The target was a phage protein of the HK97 gp10 family from Treponema.

Target sequence: MVQVQVEIDYKEYERQLKDCKDKMPKIARRLVGKVNAQVKKEARRTMRQRGFNKQKEEGIYKNLFSYANTDFTAKIGIKKKAFYARFVEKGARITARNGYLTFKVNEKFVKVKSVTLPAKPFLEPAIRYYWNTGKADAIMDTAFQKELDKLFRD

Starting minibinder sequence: MNFSLSDASLRGLSSAERKERLIRGWRAYSEAKEAPIKLVDDEDSSIVYEVINPPRRRFFKALQ

Structure prediction before any mutation:
Amino acid sequence: MVQVQVEIDYKEYERQLKDCKDKMPKIARRLVGKVNAQVKKEARRTMRQRGFNKQKEEGIYKNLFSYANTDFTAKIGIKKKAFYARFVEKGARITARNGYLTFKVNEKFVKVKSVTLPAKPFLEPAIRYYWNTGKADAIMDTAFQKELDKLFRD
Amino acid sequence: MNFSLSDASLRGLSSAERKERLIRGWRAYSEAKEAPIKLVDDEDSSIVYEVINPPRRRFFKALQ
């Protein structure tokens, strides 16, 4: 009887260990995904405040994405369709290779050889707001406890 | 404190106690003040940031 009880306890431990290891990559993805959802909401709030066009298919608003990896790595970005996103976020000095750059200013087209665009970050501040302030940890801690409740049912 | 799921001391605990030890281990790895945020290049993106959470990655490695 004692040997049978010890063998049962050992098998339960092995099952829990295997289950935990097998599921942890997907758990990590879900936890990071919950944080990324909040980051995207914050970035969209900034986009709305700055009047980004929500309906434009090639617009920044429609091309926001996130990716959650199984190793607690996240990516948050803007798809290539919204090619201006980098210039908005990081600024740029744009120089015409040949001829001029043409812009619309006060309903008139203006030609210039170069233009400097100031950086107006909208994505990095949203990321820092969650990932660098303890908010991400709080979100993931709550979600992790719920995940463990599933794994250690009974 | 280092945490390992293969720690022999976990074998003598109930399921509830093992869950609590995992939660404590997870929380011991949660005190990073800053996560590295870096701009990365990707052919399908106009701009993309990568965020790495070193404490949670260390916890993840400790489970292996």
């Amino acid at each position: 009887m004692v040997q049978v009880q010890v063998e049962i306890d050992y098998k339960e431990y092995e099952r829990q260990l295997k289950d935990c290891k097998d599921k942890m990559p997907k758990i990590a993805r879900r936890l990071v995904g919950k944080v990324n959802a909040q980051v995207k909401k914050e970035a969209r709030r900034t986009m709305r405040q700055r009047g980004f066009n929500k309906q434009k298919e090639e617009g920044i608003y429609k091309n926001l994405f996130s990716y959650a990896n199984t190793d607690f790595t996240a990516k948050i970005g803007i798809k290539k369709k919204a090619f201006y996103a980098r210039f908005v976020e990081k600024g740029a000095r744009i120089t015409a290779r040949n001829g001029y750059l043409t812009f619309k200013v006060n309903e008139k087209f203006v030609k210039v050889k170069s233009v400097t665009l100031p950086a107006k970050p909208f994505l990095e501040p949203a990321i820092r707001y969650y990932w660098n302030t303890g908010k991400a940890d709080a979100i993931m801690d709550t979600a992790f406890q719920k995940e463990l409740d599933k794994l250690f049912r009974d | 404190m280092n945490f390992s799921l293969s720690d022999a001391s976990l074998r003598g605990l109930s399921s509830a106690e093992r869950k609590e030890r995992l939660i404590r281990g997870w929380r011991a790895y949660s005190e990073a003040k800053e996560a590295p945020i870096k701009l990365v290049d990707d052919e399908d993106s106009s701009i993309v940031y990568e965020v790495i959470n070193p404490p949670r990655r260390r916890f993840f490695k400790a489970l292996q």

Every structure and binding effect described here came from calculation rather than experiment.

The first mutant combined Arg11→Lys and Ser15→Ala and was predicted to be harmless. Lysine in the binder's first helix lay against target Tyr10, as arginine had. In the second helix, alanine gave up serine's hydrogen bond to target Gln16 and only grazed Phe152, which suggested that this bond mattered little. The starting design remained the baseline.

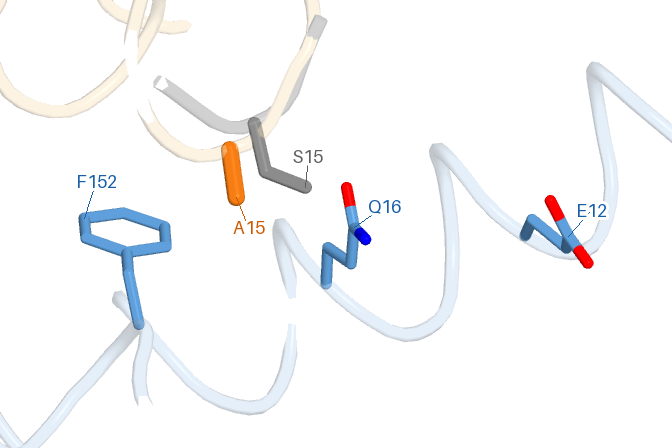
Ser15→Ala near target Glu12, Gln16 and Phe152, with the old side chain in gray, the new one in orange and target residues in blue. The close-ups each come from a single predicted structure, whose polar contacts are dashed; a bond that most other predictions lack is treated as absent in the text.

Ala35→Val, in a binder loop, left the modelled interaction essentially unchanged. The backbone hydrogen bond to target Asn132 survived, and the larger side chain reached Trp131. There was evidently room for valine, but the extra hydrophobic contact brought no clear gain, and alanine stayed.

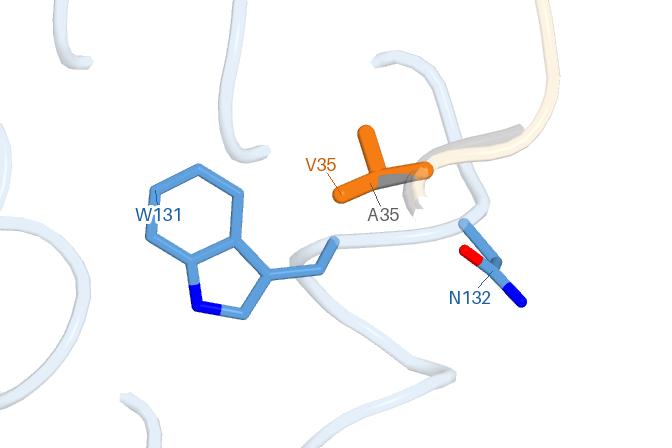
Ala35→Val beside target Trp131 and Asn132.

Tyr49→Glu with Val51→Ala, both in the binder's second strand, was strongly disfavored by the calculation. In the baseline these residues paired through their backbones with target Ile76 and Ala74. Tyr49 also lay against Glu89, Leu123, Glu124 and Ile127, hydrogen-bonding to both glutamates, while Val51 rested on Trp131. The mutant could not be placed reliably on the target, so its contacts were unknown. Losing nonpolar surface and putting a carboxylate between two acids were both plausible causes, but the two replacements could not be judged separately.

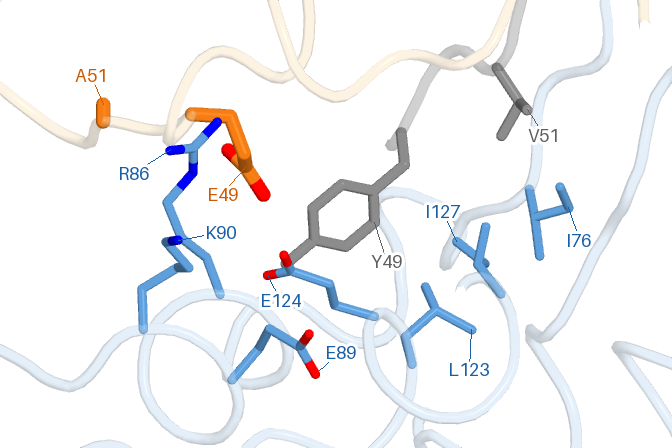
Tyr49→Glu and Val51→Ala laid onto the baseline pose, with target Ile76, Glu89, Leu123, Glu124 and Ile127 among the residues drawn.

Phe59→Leu, in the binder's third helix, was predicted to impair binding. The phenylalanine had packed against target Phe144, whereas leucine found no consistent partner. Although still hydrophobic, leucine probably lacked the reach and flat aromatic face needed to engage that ring, so phenylalanine was retained.

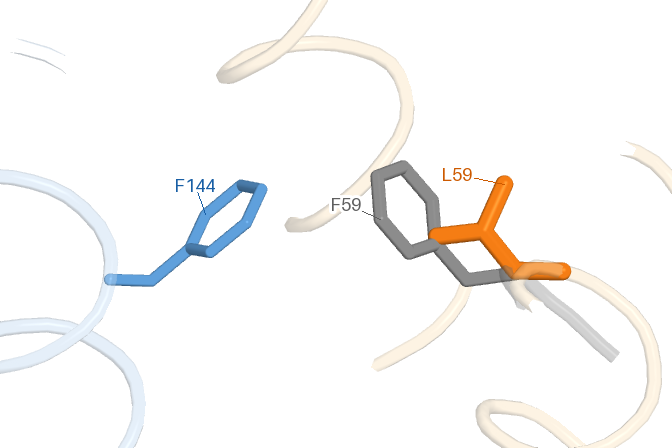
Phe59→Leu next to target Phe144.

The calculation was indifferent to Leu39→Met with Asp41→Glu. In the binder's first strand, methionine settled against target Lys90, which leucine had only brushed. Glutamate in the following loop preserved the salt bridge to target Arg86, so an acid of either length could make it. A few contacts elsewhere lapsed, including backbone hydrogen bonds to target Phe72 and Asn132, and the pair was not adopted.

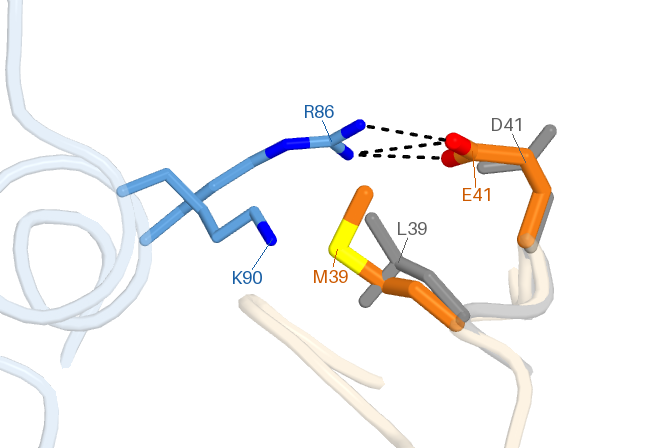
Leu39→Met and Asp41→Glu with target Arg86 and Lys90.

Leu5→Ile together with Glu34→Lys was also predicted to be harmless. Leu5, in the binder's N-terminal loop, had touched target Leu17 and Cys20 and made a backbone hydrogen bond to Tyr13, but isoleucine held no lasting contact. Binder position 34 stayed against target Asn132 despite the charge reversal. Neither the leucine's grip nor the glutamate's charge seemed essential, and the baseline stood.

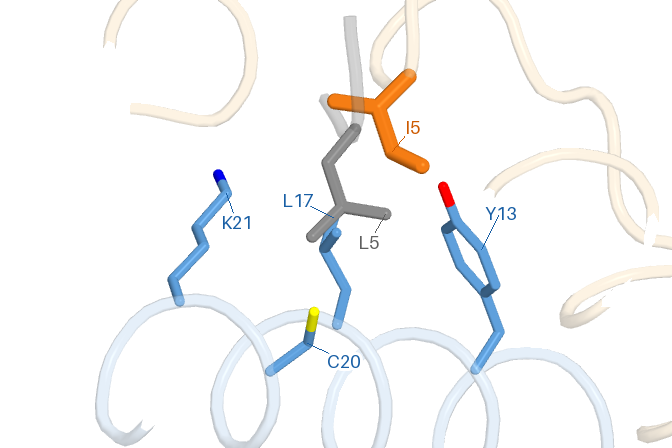
Leu5→Ile near target Tyr13, Leu17, Cys20 and Lys21.

With Arg56→Gly, the modelled interaction was about as strong as before. This third-helix arginine had packed on target Phe72 and formed a salt bridge with Asp137, while glycine scarcely reached Phe72. Binder Arg57 lost its own salt bridge to target Asp71 but picked up contact with Phe72, perhaps compensating in part. Exposed ion pairs often contribute little because water competes for both charges, which may have been the case here. Arg56 remained in the baseline.

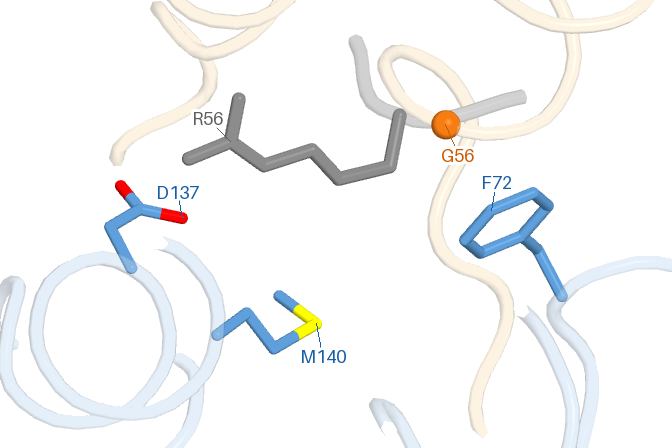
Arg56→Gly with target Phe72, Asp137 and Met140.

Arg11→Leu plus Lys19→Leu made no appreciable difference to predicted binding and was not carried forward. Binder Leu11 touched target Asp9 and Tyr10. In the second helix, Leu19 lost the salt bridge to target Asp149, though it still touched that residue and kept lysine's packing against Leu148 and Phe152. Much of the lysine's value may therefore have come from its hydrocarbon stem, which leucine could imitate.

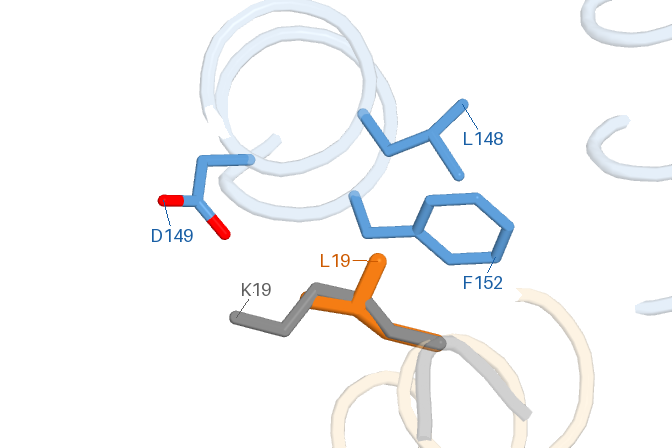
Lys19→Leu against target Leu148, Asp149 and Phe152.

Tyr49→Arg, this time a lone replacement, was predicted to be harmful. Arginine maintained the backbone pairing with target Ile76, still touched Ile127 and made a salt bridge with Glu124. However, it lost tyrosine's contacts with Glu89 and Leu123 and brought a positive charge close to target Lys90. The new ion pair apparently could not make up for a ring that covered the nonpolar surface while offering an uncharged hydroxyl to the acids.

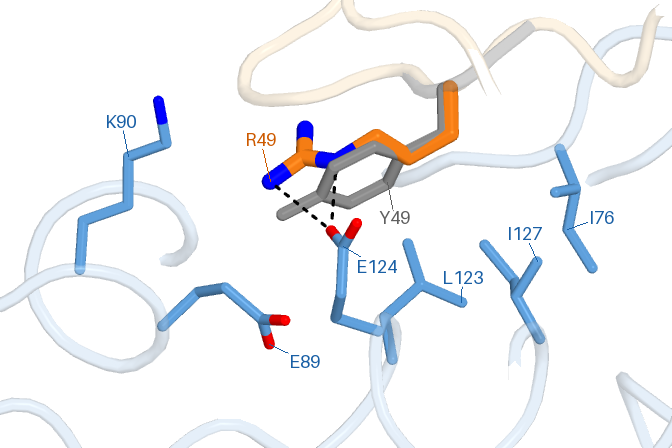
Tyr49→Arg among target Ile76, Glu89, Lys90, Leu123, Glu124 and Ile127.

The mutant carrying Ser15→Lys and Phe60→Leu was predicted to improve binding and became the baseline. Where serine had hydrogen-bonded to target Gln16, lysine extended along Gln16, Phe152 and Asp154 and formed a salt bridge with that aspartate. In the third helix, Phe60 had contacted target Met24, Pro25 and Phe72, whereas leucine sat against Asp71 and Phe72. Nearby, binder Arg57 gained a hydrogen bond to target Thr73. Either the longer reach at position 15 or the repacking around position 60 could have been responsible, since neither replacement was tried alone.

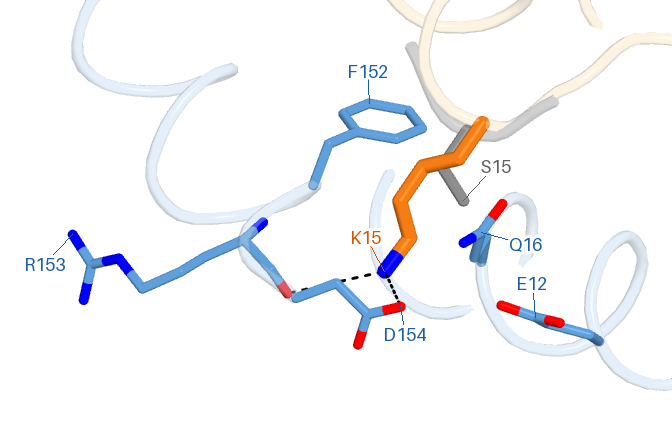
Ser15→Lys with target Glu12, Gln16, Phe152, Arg153 and Asp154.

On this new baseline, Leu39→Met with Ser46→Leu weakened the modelled interaction. Methionine again reached target Lys90. Ser46, at the start of the binder's second strand, had hydrogen-bonded to the backbone of target Ala82, Phe83 and Arg86. Leucine kept the binder's main-chain bonds to Ile78 and Arg86 and packed against Lys80 and Phe83, but had no hydroxyl for that network. As Met39 had been tolerated in an earlier pair, the loss of this small polar side chain was the likelier cause. Both replacements were dropped.

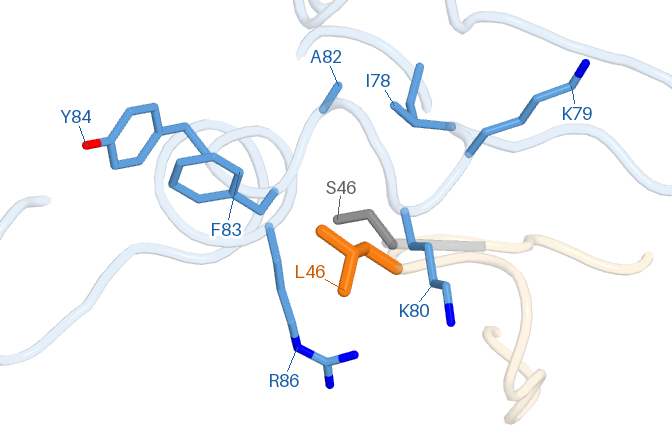
Ser46→Leu beside target Ile78, Lys80, Ala82, Phe83 and Arg86.

Arg11→Ser was neutral in the calculation and left the baseline as it was. Arginine had packed against and hydrogen-bonded to target Tyr10, while serine made only a glancing contact with Val6. With lysine and leucine also tolerated in earlier pairs, this binder position appeared to ask little of its side chain.

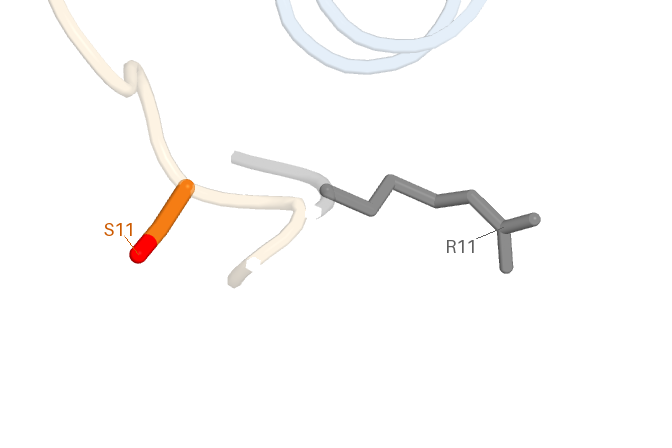
Arg11→Ser with the old binder laid onto the new pose and no target residue close enough to be drawn.

Predicted binding also held steady with Asn53→Asp, in the loop after the binder's second strand. In this baseline the asparagine only skimmed target Phe72, Trp131 and Met140. Aspartate made a main-chain hydrogen bond with Phe72 and packed on Trp131, but binder Glu50 lost its contacts with target Thr73 and Lys75. The gains and losses may simply have cancelled, and asparagine was kept.

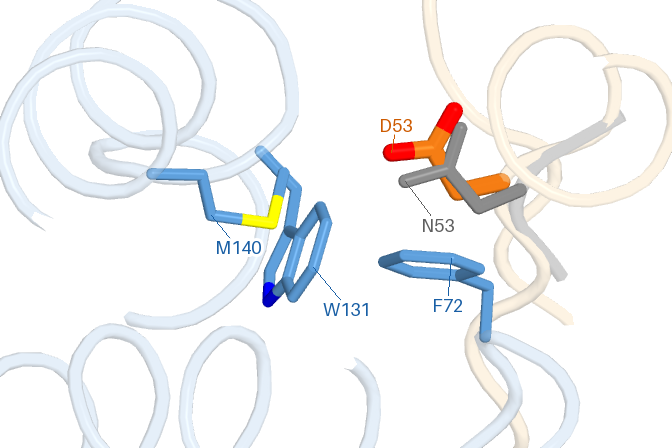
Asn53→Asp near target Phe72, Trp131 and Met140.

Ser45→Ala with Val51→Ile proved harmless in the model, without displacing the baseline. Alanine, in the loop before the second strand, touched target Phe65 as serine had. Isoleucine preserved the backbone pairing with target Ala74 and the contact with Trp131, and added packing on Ala74 and Ile127. Both valine and isoleucine are β-branched and suit a strand, and valine apparently supplied enough bulk already.

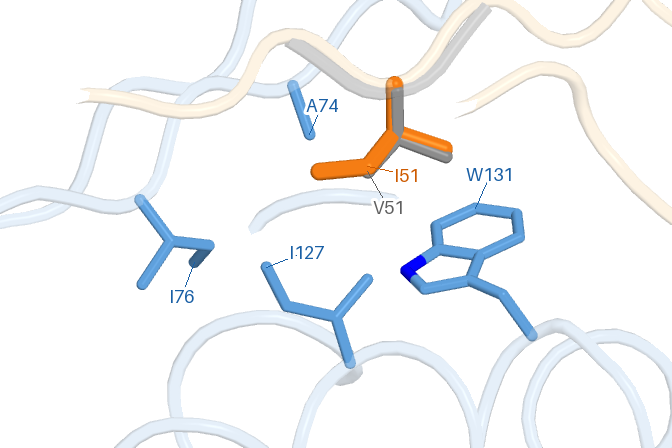
Val51→Ile with target Ala74, Ile76, Ile127 and Trp131.

Arg18→Lys combined with Tyr49→Ser was predicted to impair binding severely. Lysine in the second helix kept arginine's packing on target Tyr13 and Phe152 but lost the hydrogen bond to Gln16. Serine retained only the backbone pairing with target Ile76, abandoning Glu89, Leu123, Glu124 and Ile127. A contribution from Lys18 could not be excluded, but every mutant lacking Tyr49 had been disfavored, which pointed to the missing ring as the main cause. Strand pairing alone seemed insufficient there.

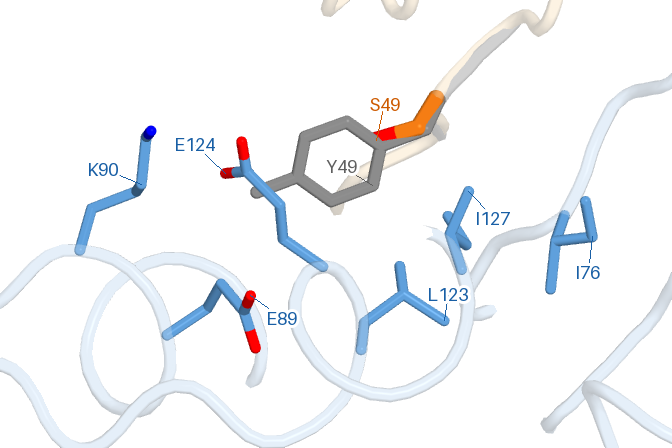
Tyr49→Ser among target Ile76, Glu89, Lys90, Leu123, Glu124 and Ile127.

The neighboring strand replacements Ile47→Leu and Val48→Thr were neither favored nor disfavored by the calculation, and were not retained. Leucine still paired with target Ile78 and packed on Ile78, Ala85, Arg86 and Glu89, exchanging Lys90 for Phe122 and Leu123. Threonine kept valine's contact with target Lys75 but lost Phe65 and Gly77. This stretch seemed to accept side chains of similar size, at least with the main-chain pairing intact.

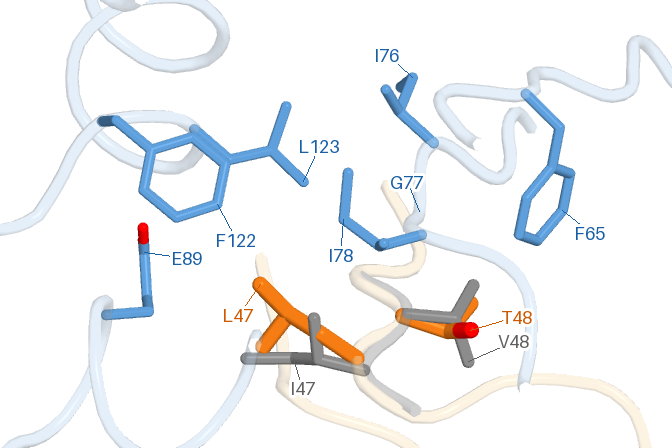
Ile47→Leu and Val48→Thr with target Phe65, Gly77, Ile78, Glu89, Phe122 and Leu123.

The modelled interaction became weaker with Lys19→Asp, and lysine stayed. The short acid lost the packing against target Leu148 and Phe152 and turned the salt bridge with Asp149 into a close approach of like charges. Binder Lys15 also lost its salt bridge to target Asp154. Given that leucine had been tolerated at position 19, lost packing and repulsion were likelier explanations than the mere absence of a positive charge.

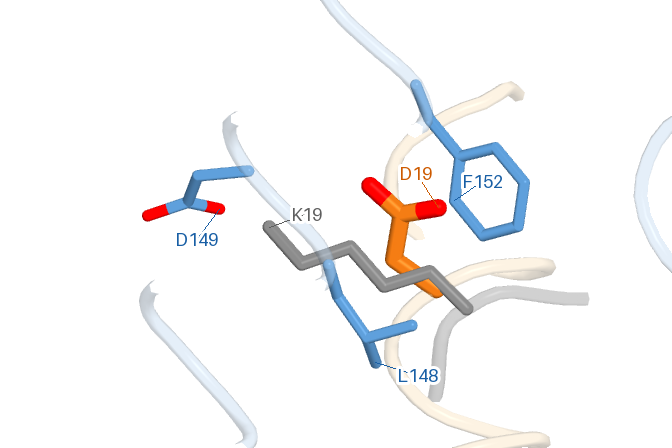
Lys19→Asp facing target Leu148, Asp149 and Phe152.

Trp26→Tyr, in the binder's second helix, was predicted to be helpful and was carried forward. Tyrosine kept tryptophan's packing against target Leu31, Phe72 and Phe144, but gave up contact with Met140 and the hydrogen bond to Asp141. Binder Arg56 now touched target Met140 and binder Leu60 reached target Met24, while the salt bridge from Lys15 disappeared. The smaller ring may have let the helices settle more comfortably, though the contacts alone did not explain the gain.

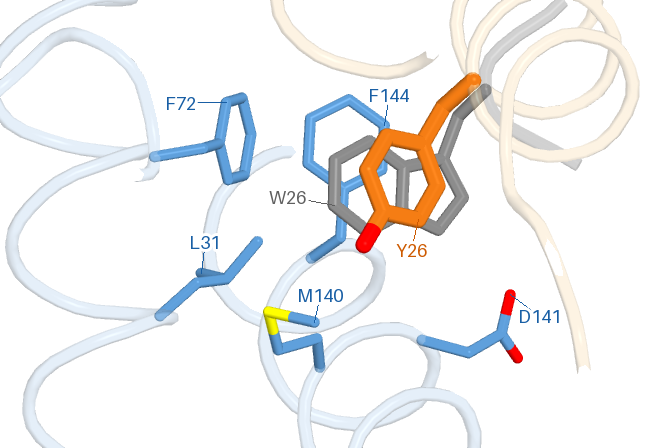
Trp26→Tyr with target Leu31, Phe72, Met140, Asp141 and Phe144.

That mutant was the best design of the run. It carried Ser15→Lys, Trp26→Tyr and Phe60→Leu, was favored over the starting design and had a confidently predicted interface.

Final sequence: MNFSLSDASLRGLSKAERKERLIRGYRAYSEAKEAPIKLVDDEDSSIVYEVINPPRRRFLKALQ

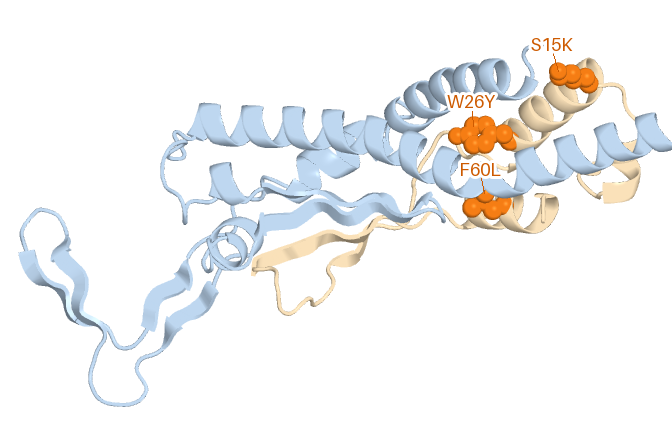
The final complex, with the target in pale blue, the binder in pale orange and the side chains that differ from the start as orange spheres.

Overall, the predictions favored a binder strand paired with target Ala74, Ile76 and Ile78, with Tyr49 covering Leu123 and Ile127 and offering its hydroxyl to Glu89. Around that tyrosine they supported a small hydrogen-bonding serine at binder position 46 and branched hydrophobic residues at 47 and 51. In the binder's helices, they favored tyrosine over tryptophan at 26, against target Leu31, Phe72 and Phe144, and phenylalanine at 59, also against Phe144. Position 19 suited lysine or leucine, able to lie along target Leu148 and Phe152, and Lys15 and Leu60 were favored as a pair.

Binder positions 11, 34 and 56 looked permissive, and extra contacts alone did not ensure a predicted gain. The calculations argued against replacing Tyr49 with a charged or small residue, trading the ring at 59 for leucine, placing an acid at 19 opposite target Asp149 and, less certainly, putting a bulky nonpolar side chain at 46.